Client: The target is a TfoX/Sxy family protein from Micrococcales.

Target sequence: MTDPPGAGGHQDLAVLDLLARRYADDPLVERGTMFRGPGLRVGGKIFAFLGHGDRLIVKVPRRRADSAVASGAAEPVTMGQRTMKEWVAFPAVADDAPATERLWLSAADEAYAYVKSLGGS

Starting minibinder sequence: MISVKELLKKIKSSSKEEAADILEEFKEKIGSIEEFEKYVELYKKEAEDPLYRALLSLIRNVVEGNLSKEEIKDNVEFFFDLLEEEEQ

Co-folded model of the target and the binder:
Amino acid sequence: MTDPPGAGGHQDLAVLDLLARRYADDPLVERGTMFRGPGLRVGGKIFAFLGHGDRLIVKVPRRRADSAVASGAAEPVTMGQRTMKEWVAFPAVADDAPATERLWLSAADEAYAYVKSLGGS
Amino acid sequence: MISVKELLKKIKSSSKEEAADILEEFKEKIGSIEEFEKYVELYKKEAEDPLYRALLSLIRNVVEGNLSKEEIKDNVEFFFDLLEEEEQ
């Protein structure tokens, strides 16, 4: 199923809008763009963005990334055939928008906390 | 046009802001995704190396998406994460 109406674009954007509203009280959170996908940054750094194939890509500590990939909860993220150590992808839950929303909100919250902590000095 | 090797060297010695300026200039000089594909073909040997492939992927996103400087900065940061992981 490569291009059903509303599945890949509109639903993903709706969840990203929900994510953006979740952080509305934090003036350090802004919209951004990563690899032509919409995303969110905190303190000038992207912490979550929509990737190809209905996936939310988030930055988390390496141990958490390794654990998520090892358990099958997330997929590795690559750039030029190199696996990124602190980025993982959470695929949408097929045909289950509420489950996708819960998964992506949880992943985004974890990434938000991590990336925000990197900007503190 | 700057070679892909010279471009990588320049970016590696740049700040995030400087790298974004370099890529914005590249976007403007290349002019279109069609011209960028010709650039990629010229450097297909270098593109066998994963780091150059990652750089070319970054540039493709910048050109094809016609990214603003602020958007380029976001993507440069992702590429810099990869560079830092290479240095052990």

Consultant: All the structures and outcomes we discuss are computed predictions, and none comes from an experiment.

Client: What does Ala54Val/Glu85Arg do to the binder? Ala54, in helix 4, rests against target Met79. Glu85, in helix 5, touches target Met84 and Lys85 and hydrogen-bonds to that lysine's backbone.

Consultant: Computed binding goes down, and the mutant has no reliable placement on the target. Arginine may be repelled by the target's lysine, but either substitution could be responsible.

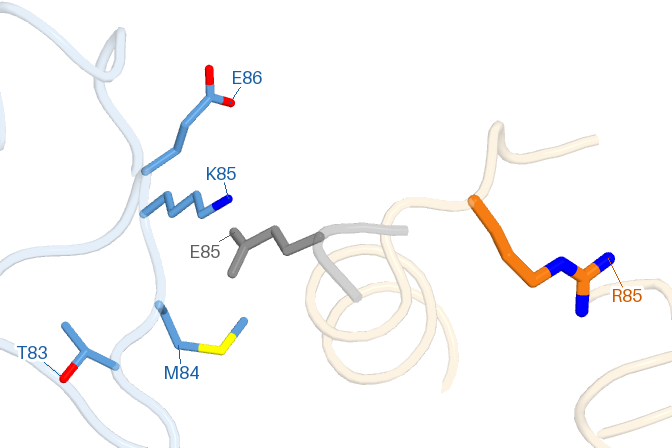
Glu85Arg, overlaid on the earlier pose, near target Thr83, Met84, Lys85 and Glu86, with the old side chain gray, the new one orange and target residues blue. Only one of the repeated predictions is pictured each time, with dashes for its possible hydrogen bonds; a bond that most other predictions lack is treated as absent in the text.

Client: And Leu58Ala? The binder's Leu58, in helix 4, only grazes target Met79.

Consultant: It is inferior by the score. Alanine still grazes the methionine, but binder Phe79 loses its contact there. Leucine may help support the neighbouring hydrophobic packing.

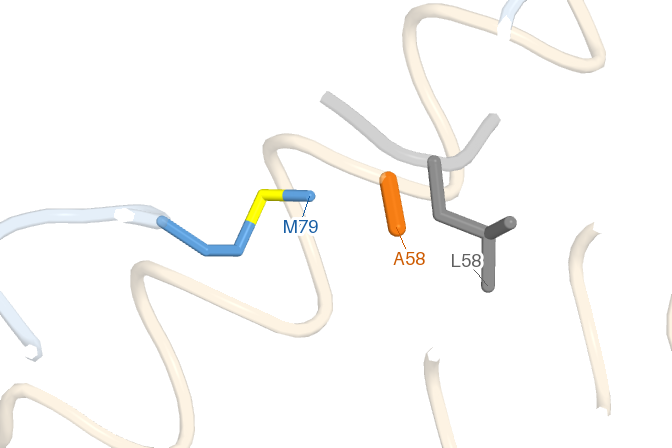
Leu58Ala beside target Met79.

Client: What about Ala54Val/Gly65Leu? Both are in helix 4, with Ala54 against target Met79 and Gly65 just brushing target Arg36.

Consultant: This lowers computed binding. Valine keeps the Met79 contact and leucine lies against Arg36, but binder Arg53 leaves target Gly80 and binder Phe79 leaves Met79. Extra bulk at either site may shift the fit.

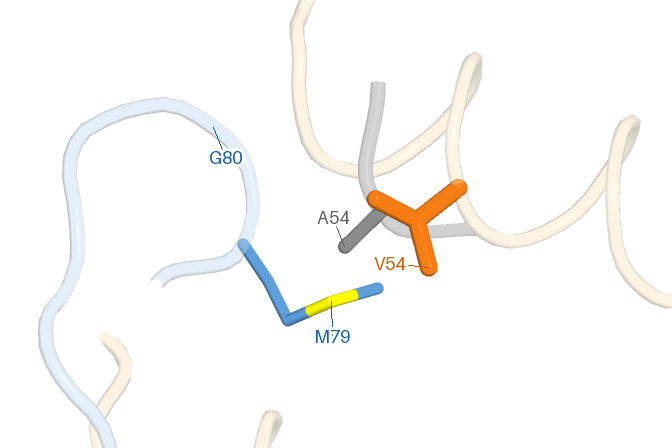
Ala54Val with target Met79 and Gly80.

Client: How does Glu64Arg fare? Glu64, in helix 4, lies against target Arg36 and forms a salt bridge with it.

Consultant: Computed binding is about unchanged, so the starting design remains the running best. Arginine finds no stable partner, while binder Asp74 gains packing against target Arg41. The original bridge appears dispensable.

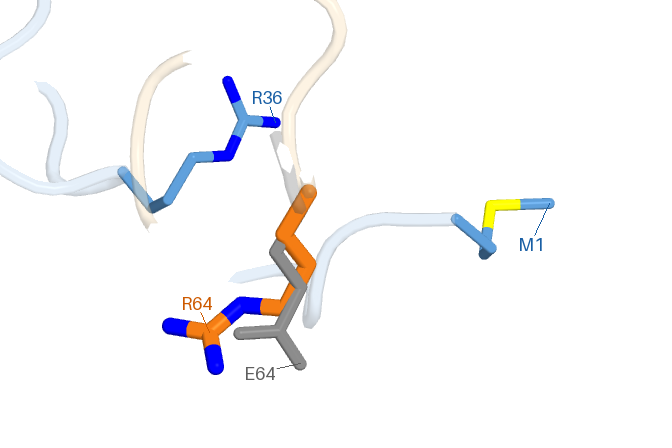
Glu64Arg with target Met1 and Arg36.

Client: What happens with Ala54Glu/Asn61Ile? These helix 4 residues touch target Met79 and Phe35, respectively.

Consultant: The mutant is inferior by the score, and its position on the target is uncertain. A charge against methionine could be costly, though the isoleucine may also contribute.

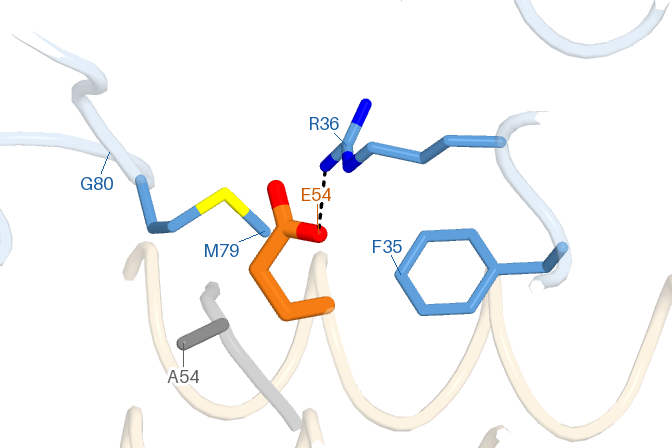
Ala54Glu with target Phe35, Arg36, Met79 and Gly80.

Client: And Ala54Thr/Asn61Thr, at the same sites facing target Met79 and Phe35?

Consultant: Computed binding falls, with no dependable complex to inspect. Threonine branches close to the backbone and tends to suit helices poorly, so the pair might unsettle helix 4.

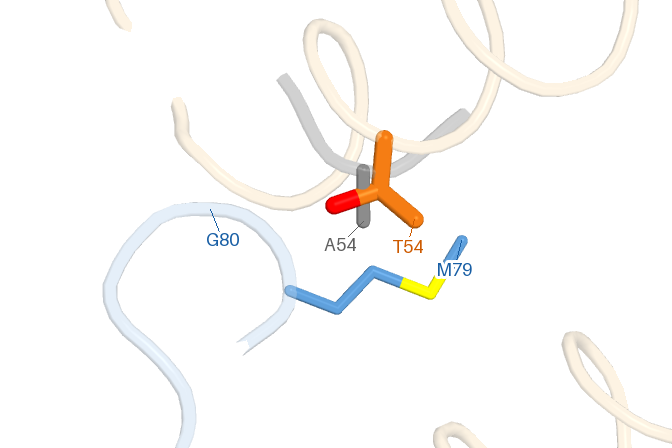
Ala54Thr near target Met79 and Gly80.

Client: What of Ala54His/Gly65Trp, replacing the alanine on target Met79 and the glycine near target Arg36?

Consultant: It is far inferior by the score, and no clear docking emerges. Two rings may need more room than these sites offer, but their effects cannot be separated.

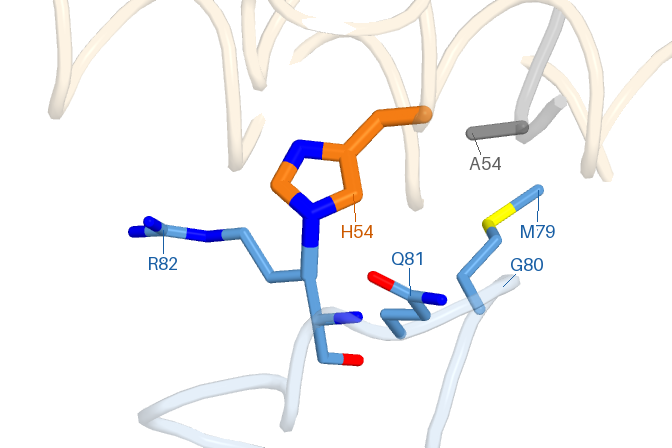
Ala54His with target Met79, Gly80, Gln81 and Arg82.

Client: How about Gly65Glu/Asn75Gly? Gly65 skims target Arg36. Asn75, in helix 5, touches target Met34 and hydrogen-bonds to the backbone of target Thr33 and Phe35.

Consultant: Computed binding goes up, and this becomes the running best. Glu65 makes a salt bridge and a backbone hydrogen bond with Arg36, which binder Glu71 now bridges too. Gly75 only brushes the target, and binder Pro50 and Asn61 lose contacts. Charge pairing around Arg36 plausibly outweighs the losses, or glycine may let the helix settle differently. Neither substitution can take sole credit.

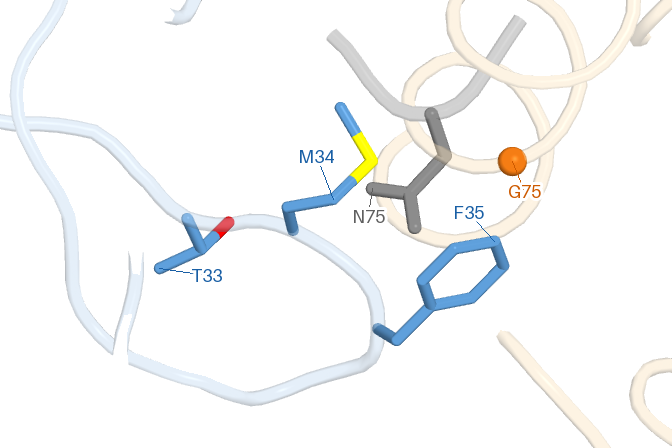
Asn75Gly beside target Thr33, Met34 and Phe35.

Client: On that background, what does Arg53Asn/Glu77Asp do? Arg53, in helix 4, touches target Gln81. Glu77, in helix 5, now touches target Met34, bridges to target Arg41 and hydrogen-bonds to the backbone of target Ile46.

Consultant: The pair is inferior by the score. Asn53 adds a hydrogen bond to the Gln81 backbone, but Asp77 trades the glutamate's contacts for a salt bridge with target Lys45. The shorter acid probably cannot reach the former partners.

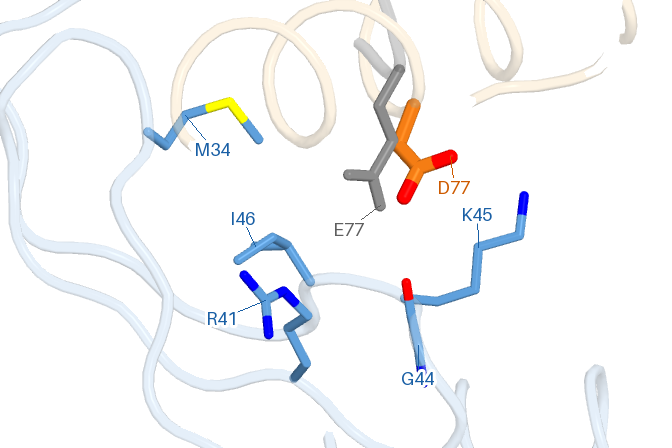
Glu77Asp with target Met34, Arg41, Gly44, Lys45 and Ile46.

Client: And Asp74Ile? In helix 5, Asp74 hydrogen-bonds to target Thr33, touches target Met34 and pairs with target Arg41.

Consultant: Computed binding drops sharply, leaving no trustworthy placement. Isoleucine's side chain supplies neither a charge nor a hydrogen bond, which suggests that these polar interactions anchor the binder.

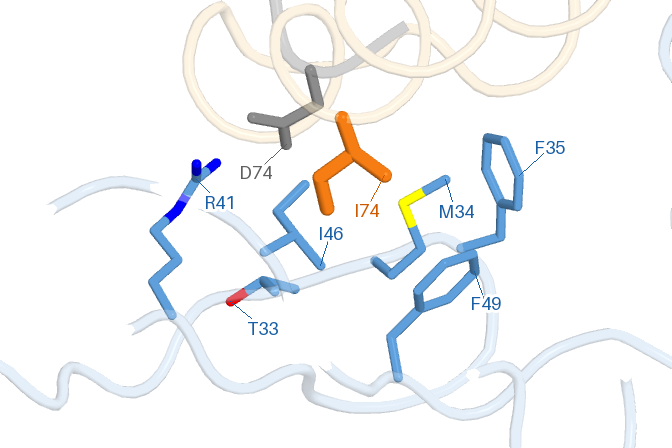
Asp74Ile among target Thr33, Met34, Phe35, Arg41, Ile46 and Phe49.

Client: What about Ala54Ser/Glu77Asp? Ala54 meets target Met79, and Glu77 engages target Met34, Arg41 and Ile46.

Consultant: By the score, it is inferior to the running best. Serine adds a hydrogen bond to the Met79 backbone, but Asp77 merely rests against target Lys45, and binder Leu58 comes away from Met79. Shortening the acid is again a plausible cause.

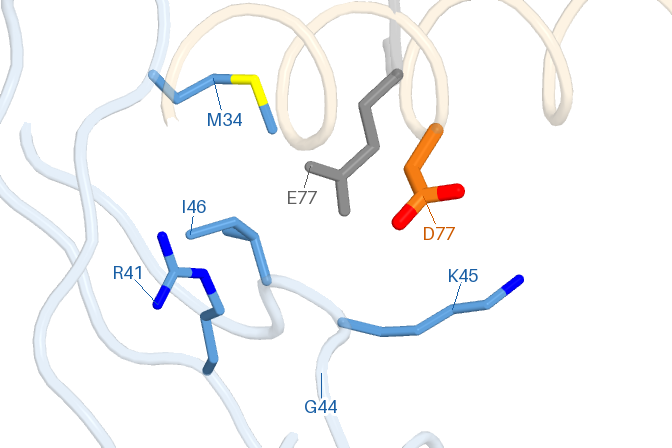
Glu77Asp near target Met34, Arg41, Gly44, Lys45 and Ile46.

Client: How does Ala54Lys/Phe78Tyr compare? Ala54 touches target Met79, while Phe78, in helix 5, sits among target Met34, Phe35, Phe49, Val77, Met79, Met84 and Trp87.

Consultant: Computed binding goes down a long way, and the arrangement of the complex is unresolved. Burying a hydroxyl in that oily pocket could be expensive, as could crowding lysine against methionine.

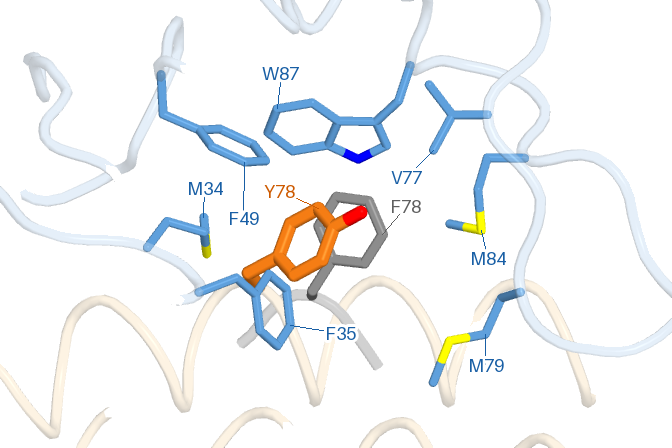
Phe78Tyr with target Met34, Phe35, Phe49, Val77, Met79, Met84 and Trp87.

Client: And Leu82Gln/Glu86Met, in helix 5? Leu82 lies against target Arg82 and Met84, and Glu86 forms a salt bridge with that arginine.

Consultant: This mutant is far inferior by the score. Glutamine hydrogen-bonds to Arg82 and still touches Met84, but the new methionine hardly reaches the arginine. Binder Ala54 also leaves target Met79, and binder Glu65 loses its bonds to target Arg36. Giving up both a hydrophobic side chain and a charge pair may shift the whole interface.

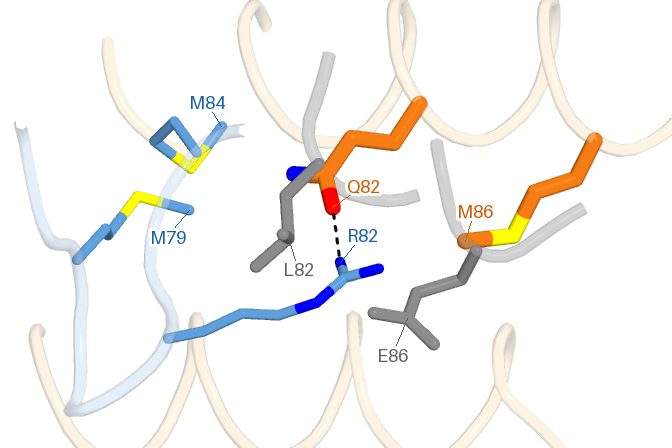
Leu82Gln/Glu86Met with target Met79, Arg82 and Met84.

Client: What does Arg53Asn do alone, where the arginine leans on target Gln81?

Consultant: It is superior by the score and joins the running best. Asparagine keeps that contact and hydrogen-bonds to the Gln81 backbone. Binder Pro50 regains target Arg82, and binder Leu82 reaches target Met79. The short amide seems to suit this target loop. The result also points to Glu77Asp as the liability in the earlier pairing.

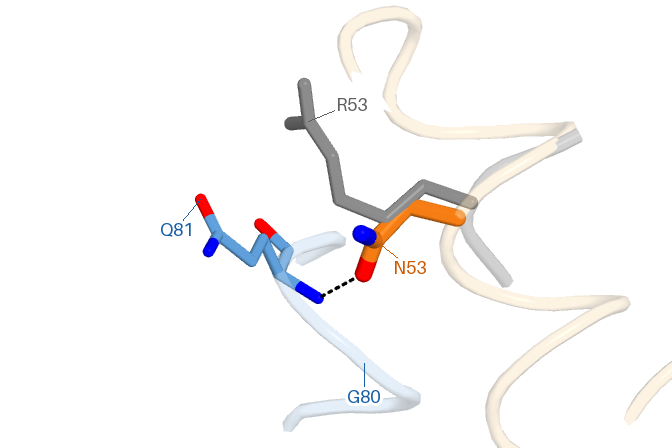
Arg53Asn beside target Gly80 and Gln81.

Client: How about Glu77Trp/Phe78Ile? Glu77 engages target Met34, Arg41 and Ile46, and Phe78 fills the hydrophobic pocket.

Consultant: There is a large fall in computed binding. Tryptophan touches target Lys45, Ile46 and Lys59 and keeps the backbone hydrogen bond, but the Arg41 bridge is gone. Isoleucine stays in the pocket yet misses target Phe35, Val77 and Met84. Lost charge and poorer filling could both matter.

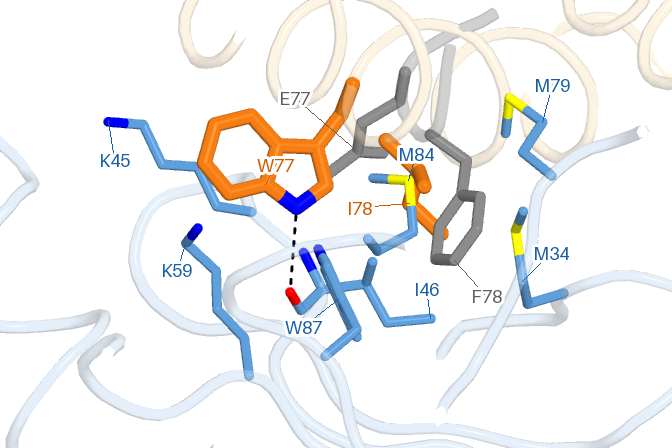
Glu77Trp/Phe78Ile with target Met34, Lys45, Ile46, Lys59, Met79, Met84 and Trp87.

Client: What of Lys29Glu/Phe79Tyr? Lys29, in helix 2, has no lasting contact with the target. Phe79, in helix 5, rests on target Met79.

Consultant: Computed binding rises, and both substitutions enter the running best. Glu29 has no stable target partner either, Tyr79 still meets Met79, and binder Asp81 gains a salt bridge with target Lys45. Contacts at the substituted sites do not explain the gain, though a more negative binder might suit this basic patch.

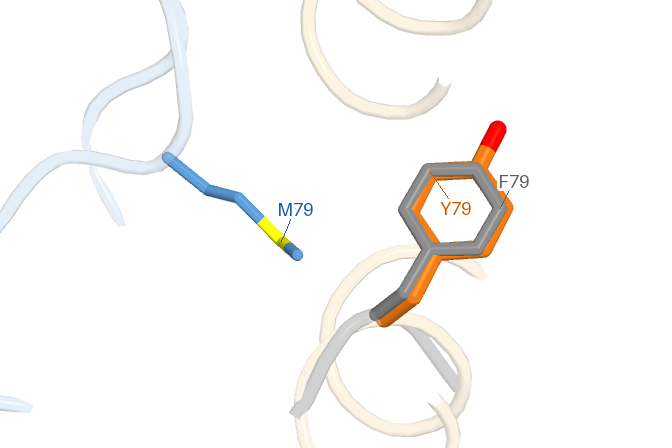
Phe79Tyr beside target Met79.

Client: And Ser57Val? Ser57, in helix 4, lightly touches target Gly80.

Consultant: It is much inferior by the score. Valine contacts target Met1, while binder Leu58 loses target Met79, binder Glu71 loses its packing on target Arg36, and binder Asp74 loses its hydrogen bond to target Thr33. A branched side chain may disturb the seating, and touching a probably flexible chain end would offer little in return.

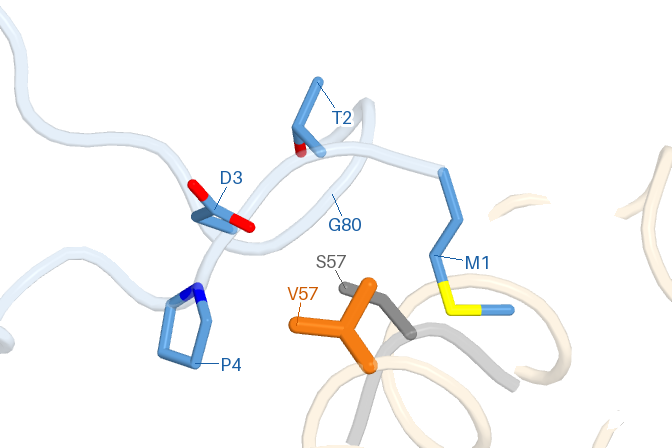
Ser57Val with target Met1, Thr2, Asp3, Pro4 and Gly80.

Client: What happens with Asp74Asn/Glu85Pro? Binder Asp74 engages target Thr33, Met34 and Arg41. Binder Glu85 bridges to target Arg82, touches target Met84 and Lys85, and hydrogen-bonds to the backbone of target Lys85 and Glu86.

Consultant: Computed binding goes down steeply. Asn74 only skims Met34 and Arg41, Pro85 holds no consistent contact, and binder Glu77 loses packing on target Met34 and Ile46. Both substitutions remove a charge, and proline may also distort helix 5.

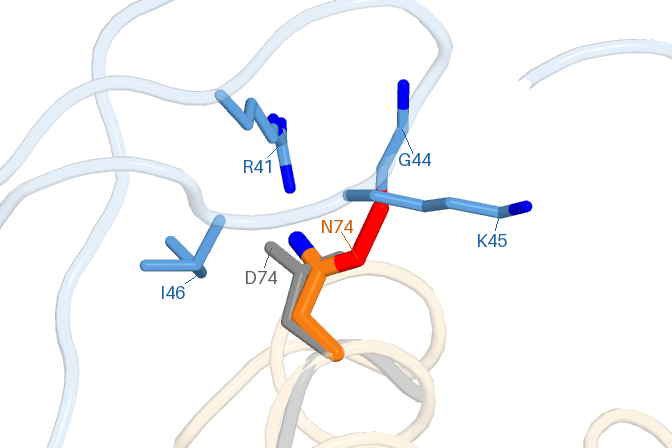
Asp74Asn, with the old binder overlaid on the new pose, near target Arg41, Gly44, Lys45 and Ile46.

Client: Which design is best overall?

Consultant: The one carrying Lys29Glu/Arg53Asn/Gly65Glu/Asn75Gly/Phe79Tyr. It is far superior to the start by the score, and its interface is predicted with confidence.

Its sequence is: MISVKELLKKIKSSSKEEAADILEEFKEEIGSIEEFEKYVELYKKEAEDPLYNALLSLIRNVVEENLSKEEIKDGVEFYFDLLEEEEQ

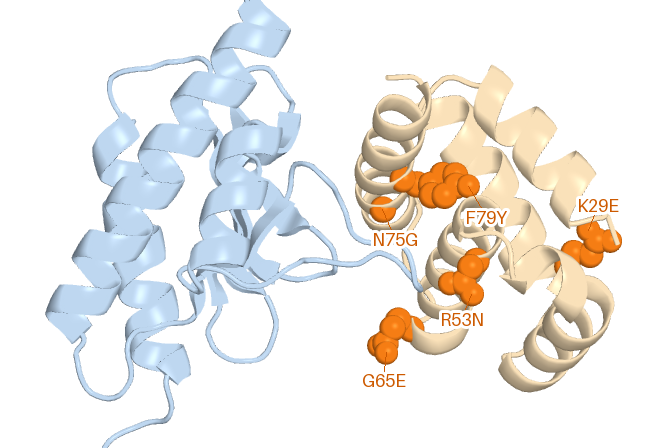
The whole final complex, with the target pale blue, the binder pale orange and side chains that differ from the start as orange spheres.

Client: So what does this target want from a binder?

Consultant: The predictions favor a hydrophobic centre bordered by acids, mostly on helix 5. Binder Phe78 fills the pocket formed by target Met34, Phe35, Phe49, Met79, Met84 and Trp87, while binder Ala54, Leu58, Tyr79 and Leu82 gather around that same Met79.

Around this centre, the binder's acids meet the target's basic residues: Glu65 and Glu71 pair with Arg36, Asp74 and Glu77 with Arg41, Asp81 with Lys45 and Lys59, and Glu85 and Glu86 with Arg82. Among these, Asp74 has the most direct support, and position 77 appears to need glutamate's length. The roles of Glu71 and Asp81 rest on modelled contacts alone. The predictions also favor asparagine at binder position 53, bonded to the target's backbone, and glycine at 75 together with Glu65.

They argue against making binder position 74 hydrophobic, shortening Glu77, trimming Leu58 or putting valine at 57. Keeping Ala54, Phe78, Leu82, Glu85 and Glu86 in the binder also looks prudent: every mutant that changes one is inferior by the score, although each carries a second substitution that may share the blame.